# Reading a minibinder's interface with a MarR family regulator

The surface this binder covers is mostly helical, with hydrophobic patches set among charged side chains and exposed loop backbone. It belongs to the target, a MarR family winged helix-turn-helix transcriptional regulator from Rhizobiaceae.

Target sequence: MPRQQTKTPRPSGMSARRIWANAAVRCRPSPQPAPVTKINAALKSHELTGEQAVVLETIAALDSPRVTDLRVALGLDPSTVSANLKPLLKRQFVVITEDVSNRRVRRVKLTGEGEMRLQWSRKILTTMDEAIKQKLAAHGVLEDVVAALRLLSRP

Starting binder, 68 residues in three helices: MEEVLKKMKGMSLTALFYYFYLQFRSFLRRRKKAKKKGKKAVKKVERRMRRRLRIFARLALDYLEKLQ

The predicted pose of the binder on its target:
């Protein structure tokens, strides 16, 4: 049921729900959107995918999380998380250790090599942030993007 | 989940975008499965995703305003 009629004008003309619906239409199922392809290409020189970079970032943010905590934080299926962890384990970017207080609990920790790779991925992605901001400004839409994000951030 | 996202507020905007892309891809898959279970299941999946979108938007906004 839409809102009861009010005498106040609608702010900006769009609700968060409507912005979500518009984004979903534009983000139709496809193999990969162009920004994702660019991110993966930029990270390839350090032999990482964007998905792997996000996994490393999440492990760092959670500070040696349990495997189950990592899965929940990433919001991915268990098989998808395992598929991402296997190459990181094989390349010794991460290790799985038993928790000191409970041997049945296993935690994921970054190694020194993993931390180095995370640092490199952060530098690359931060450089891309600058390019994204400049592109939005050059097309005169930066303020519009900010307004849309402000609207979407409301409950 | 919301507590986890707060710890990620220092991520670059590009990394945050990729993180959200993973969440959105998973949402589309879960929504398709939920349609087979009924409208209540679909509403639950959509409500969860809208909450995550709101948090993503706040983090992205904070990042863009900080760079100004």
């Amino acid at each position: 049921m839409p809102r009861q009629q009010t005498k106040t004008p609608r702010p900006s003309g769009m609700s968060a729900r409507r912005i979500w619906a518009n984004a979903a239409v534009r983000c139709r199922p496809s193999p990969q959107p162009a920004p994702v392809t660019k991110i993966n290409a930029a990270l390839k020189s350090h032999e990482l995918t964007g998905e792997q970079a996000v996994v490393l970032e999440t492990i760092a943010a959670l500070d040696s999380p349990r495997v189950t905590d990592l899965r929940v934080a990433l919001g991915l299926d268990p098989s998808t998380v395992s598929a991402n962890l296997k190459p990181l384990l094989k390349r010794q970017f991460v290790v799985i250790t038993e928790d000191v207080s409970n041997r049945r609990v296993r935690r994921v920790k970054l190694t020194g090599e993993g931390e180095m790779r995370l640092q490199w991925s952060r530098k690359i992605l931060t450089t891309m942030d600058e390019a994204i901001k400049q592109k939005l400004a050059a097309h005169g839409v930066l303020e519009d993007v900010v307004a849309a994000l402000r609207l979407l951030s409301r409950p | 989940m919301e507590e986890v996202l707060k710890k990620m507020k220092g991520m670059s905007l590009t990394a945050l975008f990729y993180y959200f892309y993973l969440q959105f891809r998973s949402f589309l898959r879960r929504r398709k499965k939920a349609k087979k279970k009924g409208k209540k299941a679909v509403k639950k999946v959509e409500r969860r995703m809208r909450r995550r979108l709101r948090i993503f938007a706040r983090l992205a906004l904070d990042y863009l305003e900080k760079l100004q």

All structures and binding effects described here are computed, and none are measured. Each variant is built on and compared with the template, the best design so far. Its changes, always in the binder, carry forward only if it becomes the new template.

## Variant 1

Problem: Is binding lost with A15R and R30A?

Solution: Yes, predicted binding declines. In helix 2, A15 only grazes target V54 and L125, whereas arginine brings its positive charge up against target R122. A30 gives up a hydrogen bond to the backbone of target G75. Either the repulsion or the missing bond could be responsible.

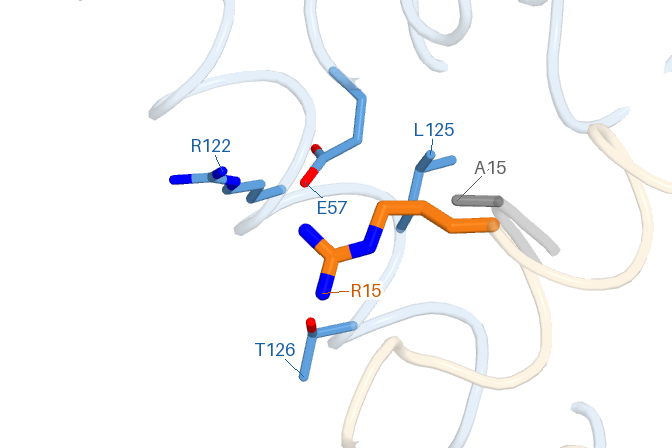
A15R near target E57, R122 and L125, with the old side chain gray, the new one orange and target residues blue. Here and below, any dashes link polar atoms that lie close in one sampled model; a bond that most other predictions lack is treated as absent in the text.

## Variant 2

Problem: Are Y21M and A60F tolerated without loss of affinity?

Solution: No, predicted affinity falls. The Y21 ring in helix 2 rests against target P33 and V36, but methionine hardly reaches P33. In helix 3, F60 touches target L149 just as alanine does. Two polar links also disappear: binder Y18 to target N40, and binder R25 to target E51.

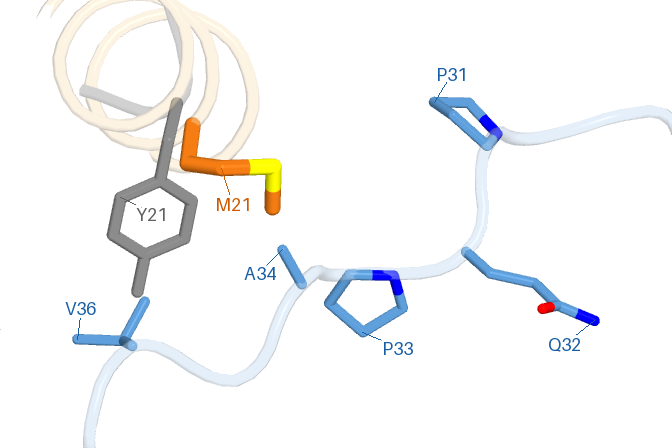
Y21M beside target P33 and V36.

## Variant 3

Problem: Should L22M with S26N be considered a gain-of-binding variant?

Solution: Yes, it is predicted to gain binding and becomes the template. M22 keeps leucine's contacts with target E51, V54 and L76. N26 retains serine's hydrogen bond to the target G75 backbone, adds one to the D77 backbone and touches L76. The longer amide plausibly suits this loop, though neither change is tested alone.

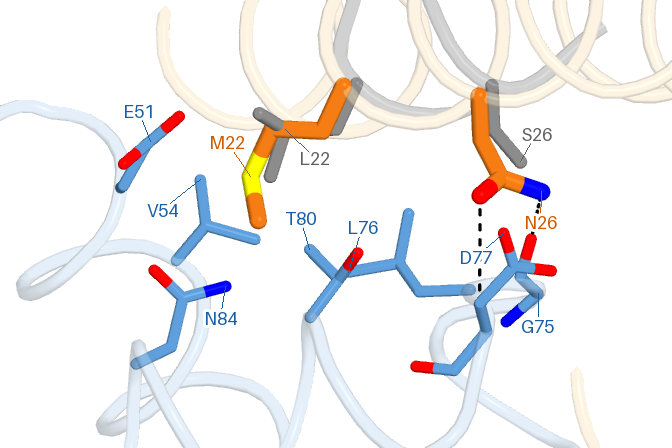
L22M and S26N with target E51, V54, G75, L76 and D77.

## Variant 4

Problem: Where does the variant with L13I, M22G and L61F stand relative to the template?

Solution: Far behind in the prediction, with no reliable placement on the target. In the template, the L13 backbone bonds to target D129, M22 covers target V54 and L76, and L61 meets target V146, L149 and R150. Glycine removes an interface side chain and may weaken helix 2, but the cause remains uncertain.

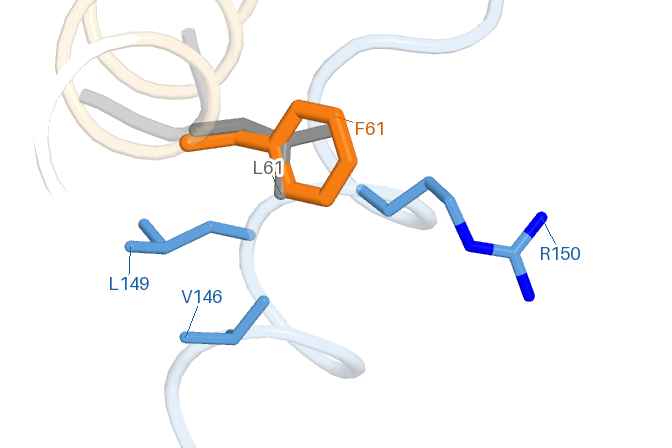
L61F with target V146, L149 and R150.

## Variant 5

Problem: Do K7R and Y21D cost binding?

Solution: Yes, predicted binding drops sharply. R7 in helix 1 only brushes target A61 and L62, which lysine leans against. D21 abandons target P33 and V36, and binder F17 loses target P35. A short, charged side chain seems a poor substitute for a ring on this nonpolar patch.

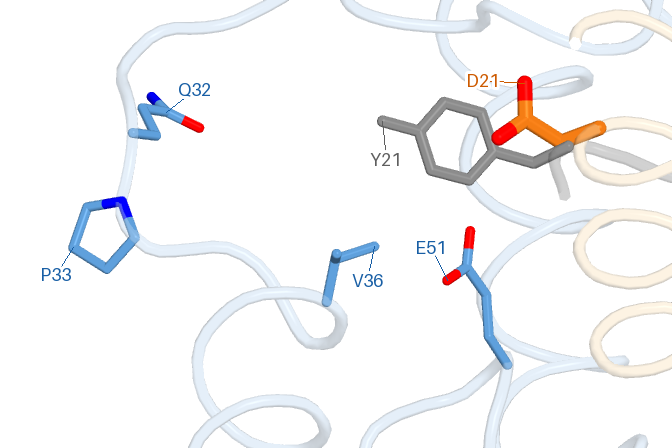
Y21D near target P33 and V36.

## Variant 6

Problem: Can the binder take A15E and Y18F without losing affinity?

Solution: No, the predicted loss is large. Replacing the small alanine with glutamate puts a negative charge beside target E57. F18 keeps most of tyrosine's contacts but loses target V54 and, lacking a hydroxyl, the hydrogen bond to target N40. Position 15 has now met a like charge with either sign, which suggests keeping it small and neutral.

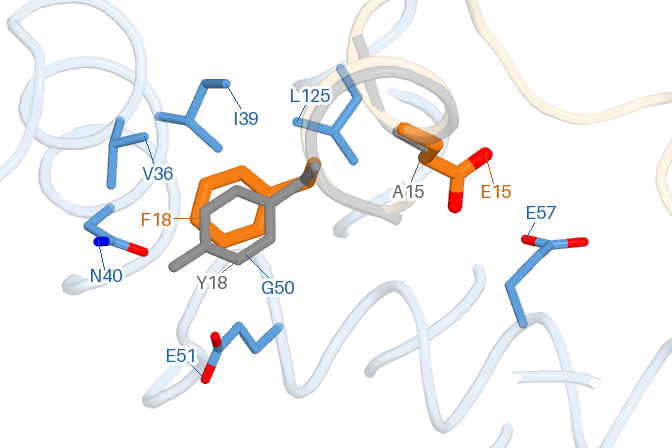
Y18F and A15E with target V36, I39, N40, E51 and E57.

## Variant 7

Problem: Do M8Y, L13K and E65D make a gain-of-binding variant?

Solution: No, modelled binding is much weaker. Y8 adds a hydrogen bond to methionine's contact with target T58, and K13 preserves the backbone bond to target D129. However, the shorter D65 loses the salt bridge to target R150, and binder Y63 lets go of target D129. These helix 3 losses may outweigh the new bond.

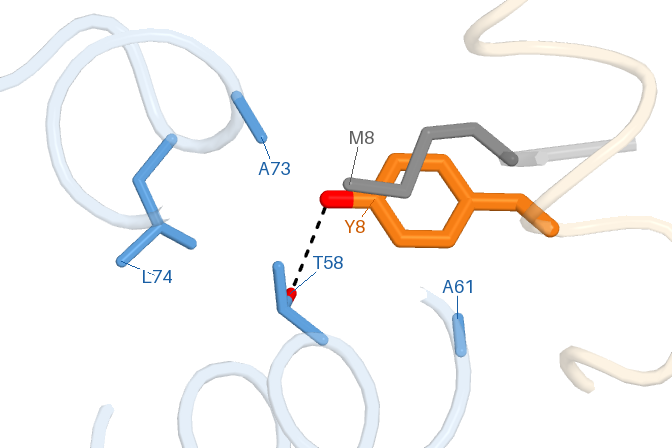
M8Y beside target T58 and A61.

## Variant 8

Problem: How does the variant with L5M, Y19L and R31F compare with the template?

Solution: It is predicted to be ahead and becomes the template. L19 keeps tyrosine's contacts with target V54 and L74 but drops its bond to the A73 backbone. F31 removes a positive charge near target R28, and position 5 has no lasting contact either way. Binder Y18 gains a hydrogen bond to target E51. Reduced repulsion and a better helix 2 fit are both possible reasons.

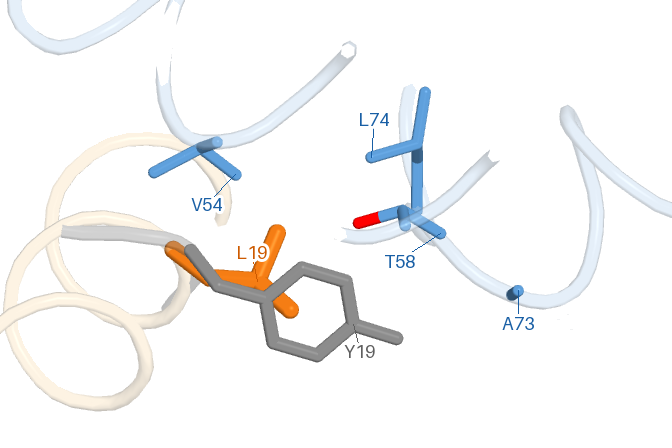
Y19L with target V54, A73 and L74.

## Variant 9

Problem: Is binding lost with L19I and L67F?

Solution: No, predicted binding is roughly preserved, and the template stays. I19 still meets target V54 and L74, while F67, near the binder's end, still lies against target K133. Both hydrophobic swaps keep their partners, consistent with the similar result.

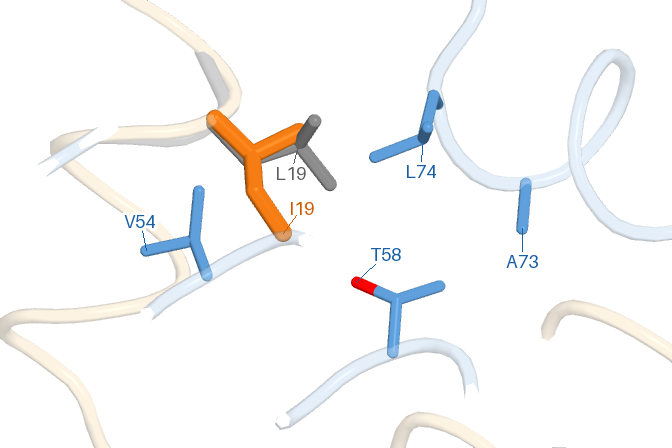
L19I beside target V54 and L74.

## Variant 10

Problem: Are F17L and Y18S tolerated without loss of affinity?

Solution: No, affinity is expected to fall. L17 leaves target P35 and I39 and only skims I132. Serine is too short to replace Y18, which spans target V36, I39, G50 and V54 and hydrogen-bonds to N40 and E51. Removing both rings probably leaves this surface poorly covered.

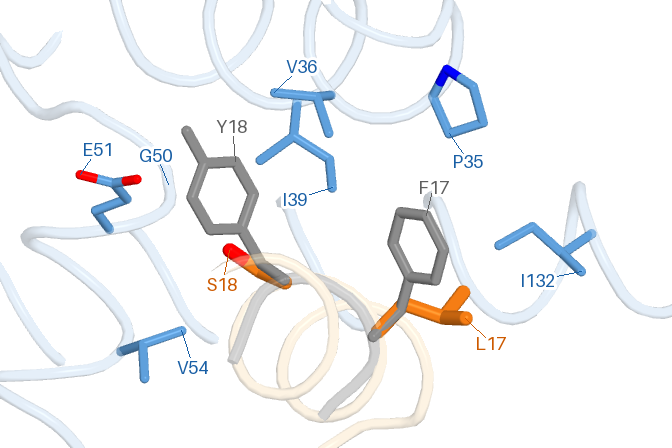
Y18S and F17L with target P35, V36, I39, E51 and V54.

## Variant 11

Problem: Should F24Y with R54N count as a gain-of-binding variant?

Solution: No, the predicted effect is about neutral. Y24 loses phenylalanine's contact with target W20. In helix 3, R54 lies along target S153, R154 and P155, whereas asparagine hydrogen-bonds to the backbone of target L152, S153 and R154. The gains and losses may cancel.

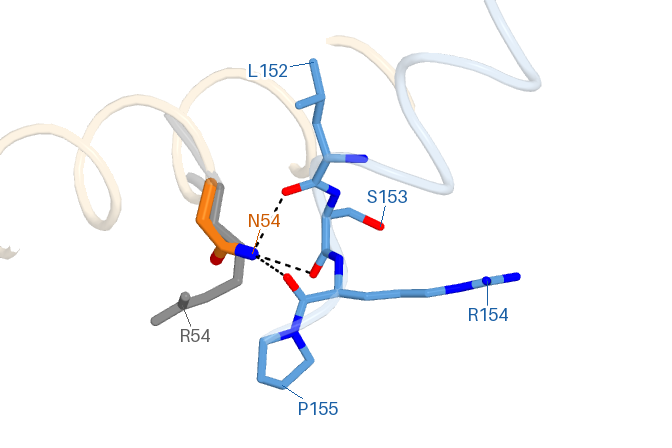
R54N with target L152, S153, R154 and P155.

## Variant 12

Problem: Where do F24N, L28I and R52F leave the design relative to the template?

Solution: Behind it, by prediction. N24 only grazes target W20, while I28 keeps target A24 and adds R28. F52 touches target G75 but cannot make arginine's bond to the V72 backbone, and binder Y18 loses its bond to target E51. The previous variant gives up W20 at no net cost, so the lost bonds may matter more.

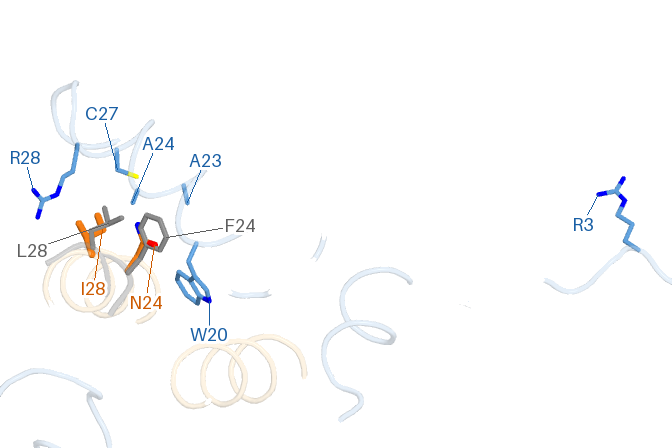
F24N and L28I near target W20, A24 and R28.

## Variant 13

Problem: Does binding suffer with K7V, S12W and R29S?

Solution: Yes, computed binding declines. V7 keeps the contact with target L62. In the loop before helix 2, the lightly engaged S12 becomes a tryptophan spanning target E57, R122, L125, T126 and D129. S29 loses arginine's hydrogen bond to target T80, and binder R52 loses its bond to target V72. Broader contact at one site does not ensure a better design.

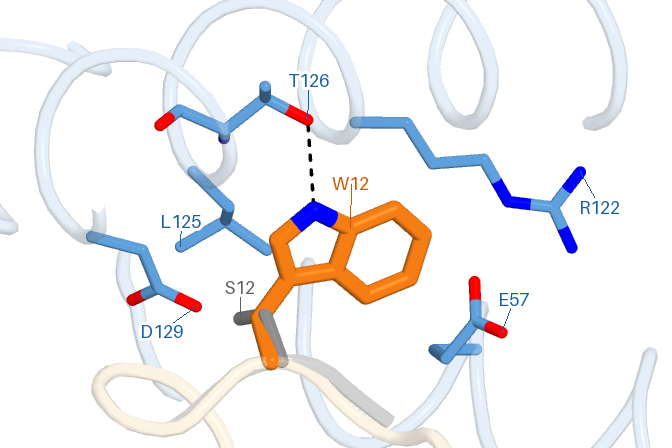
S12W among target E57, R122, L125, T126 and D129.

## Variant 14

Problem: Does affinity survive F17W, R54H and L61Y?

Solution: Yes, predicted affinity is about unchanged. W17 keeps target P35 and I39 and adds V36. H54 trades some of arginine's contact for a bond to the target R154 backbone, and Y61 keeps leucine's partners. Binder E65 loses its salt bridge to target R150, so that loss alone may not explain variant 7.

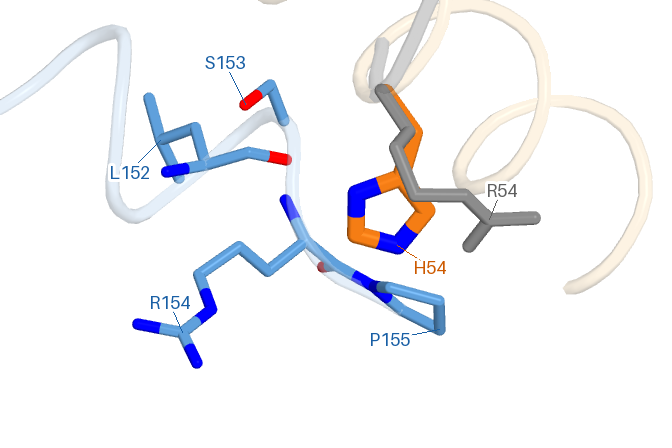
R54H beside target R154 and P155.

## Variant 15

Problem: Is V4L with S12P a gain-of-binding variant?

Solution: Yes, it gains predicted binding and becomes the template. V4 touches only target A73, but the longer leucine also reaches L62 and V72. P12 settles against target E57, L125 and T126, where serine makes little contact, and binder M11 gains target T58 and A61. Proline may also steady the entrance to helix 2.

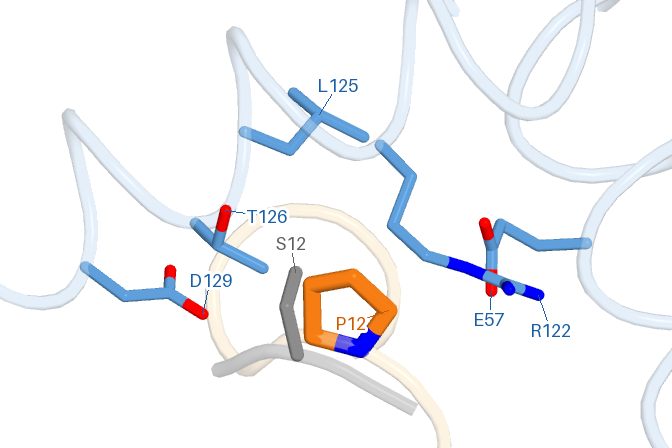
S12P with target E57, L125 and T126.

## Variant 16

Problem: Where does the variant with L13H and A57F stand against the template?

Solution: Far behind in predicted binding. H13 keeps the backbone bond to target D129, and F57 meets the same target residues as alanine: L149, L152 and S153. The contacts do not explain the drop. A ring may crowd a space suited to alanine, or leucine may support the binder's own fold.

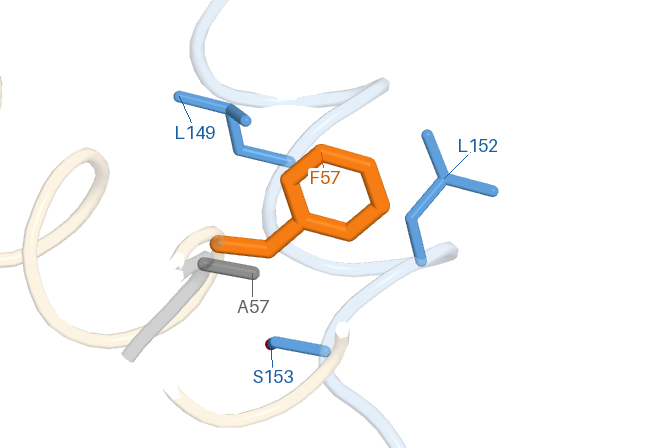
A57F against target L149, L152 and S153.

## Variant 17

Problem: Is binding lost with F56P, A60G and L67F?

Solution: Yes, modelled binding weakens. Position 56 has no lasting target contact before or after, G60 nearly loses target L149, and F67 touches target K133 without leucine's backbone bond. Since L67F also appears in a neutral variant, the likelier cause is proline and glycine destabilizing helix 3.

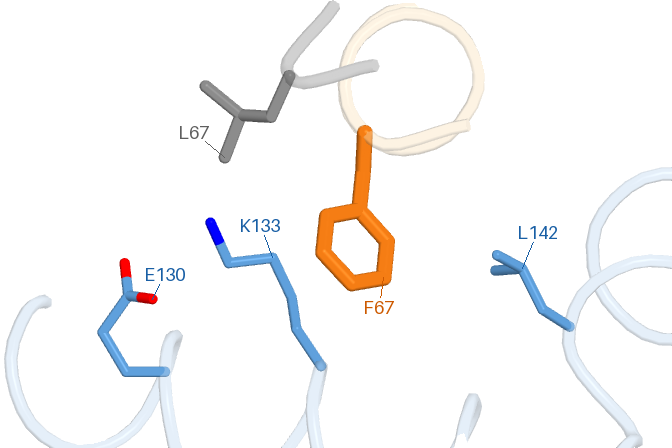
L67F near target E130, K133 and L142.

## Variant 18

Problem: Are L4I and P12N tolerated without loss of affinity?

Solution: Yes, computed affinity is much the same. I4 keeps target L62, V72 and A73 and adds D69. N12 loses proline's contact with target E57 but hydrogen-bonds to T126 and D129. Polar bonds appear able to stand in for proline's close fit.

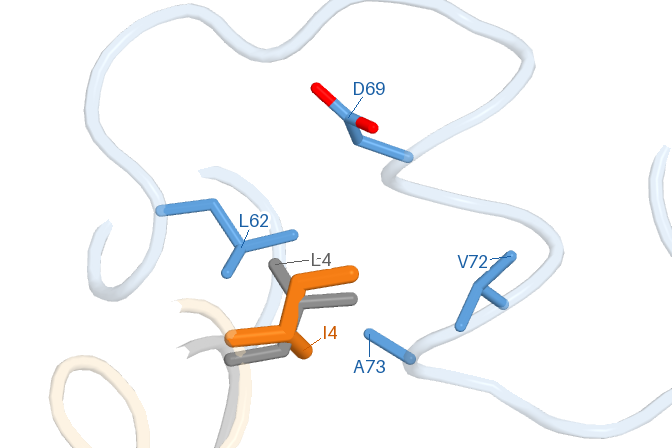
L4I with target L62, D69, V72 and A73.

## Variant 19

Problem: Should L53K with L61K be considered a gain-of-binding variant?

Solution: No, predicted binding is about level. K53 gives up only a faint contact with target L152. K61 loses target V146 and brings a like charge near R150, yet still lies along L149 and R150. Its long carbon chain may partly substitute for leucine.

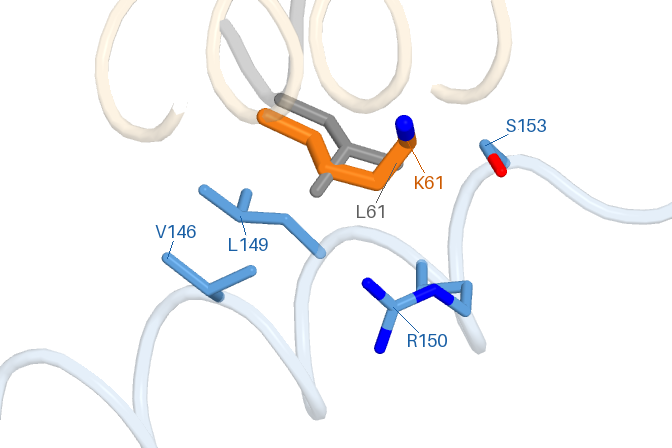
L61K near target V146, L149 and R150.

## What the target wants

The best design is variant 15, carrying V4L, L5M, S12P, Y19L, L22M, S26N and R31F. Its predicted binding is far better than the starting binder's, and its modelled interface is confident.

Final sequence: MEELMKKMKGMPLTALFYLFYMQFRNFLRRFKKAKKKGKKAVKKVERRMRRRLRIFARLALDYLEKLQ

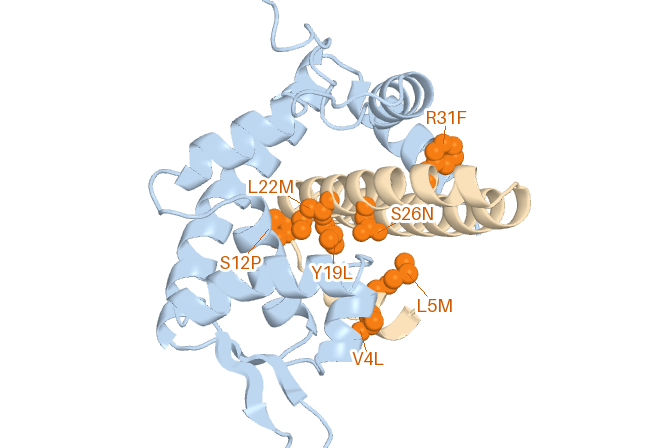
The final complex, with the target pale blue, the binder pale orange and side chains that differ from the start as orange spheres.

Most changes are tested in groups, so single-position preferences are inferences. The predictions favor an interface centered on helix 2, with aromatic rings at binder positions 17, 18 and 21 over target P33, P35, V36 and I39. Tyrosine at 18 also bonds to target N40 and E51. Hydrophobic side chains at 19 and 22 cover target V54, L74 and L76, while N26 bonds to the neighboring loop and T14 to target D129.

On either side, the predictions favor leucine or isoleucine at binder position 4, proline or asparagine at 12, and alanine at 57 and 60 against target L149. Positions 54 and 61 accept several side chains.

They argue against charge at binder position 15, shrinking the helix 2 rings, and placing glycine or proline inside the helices. Leucine at 13 is also safest kept, since every variant replacing it has much poorer predicted binding.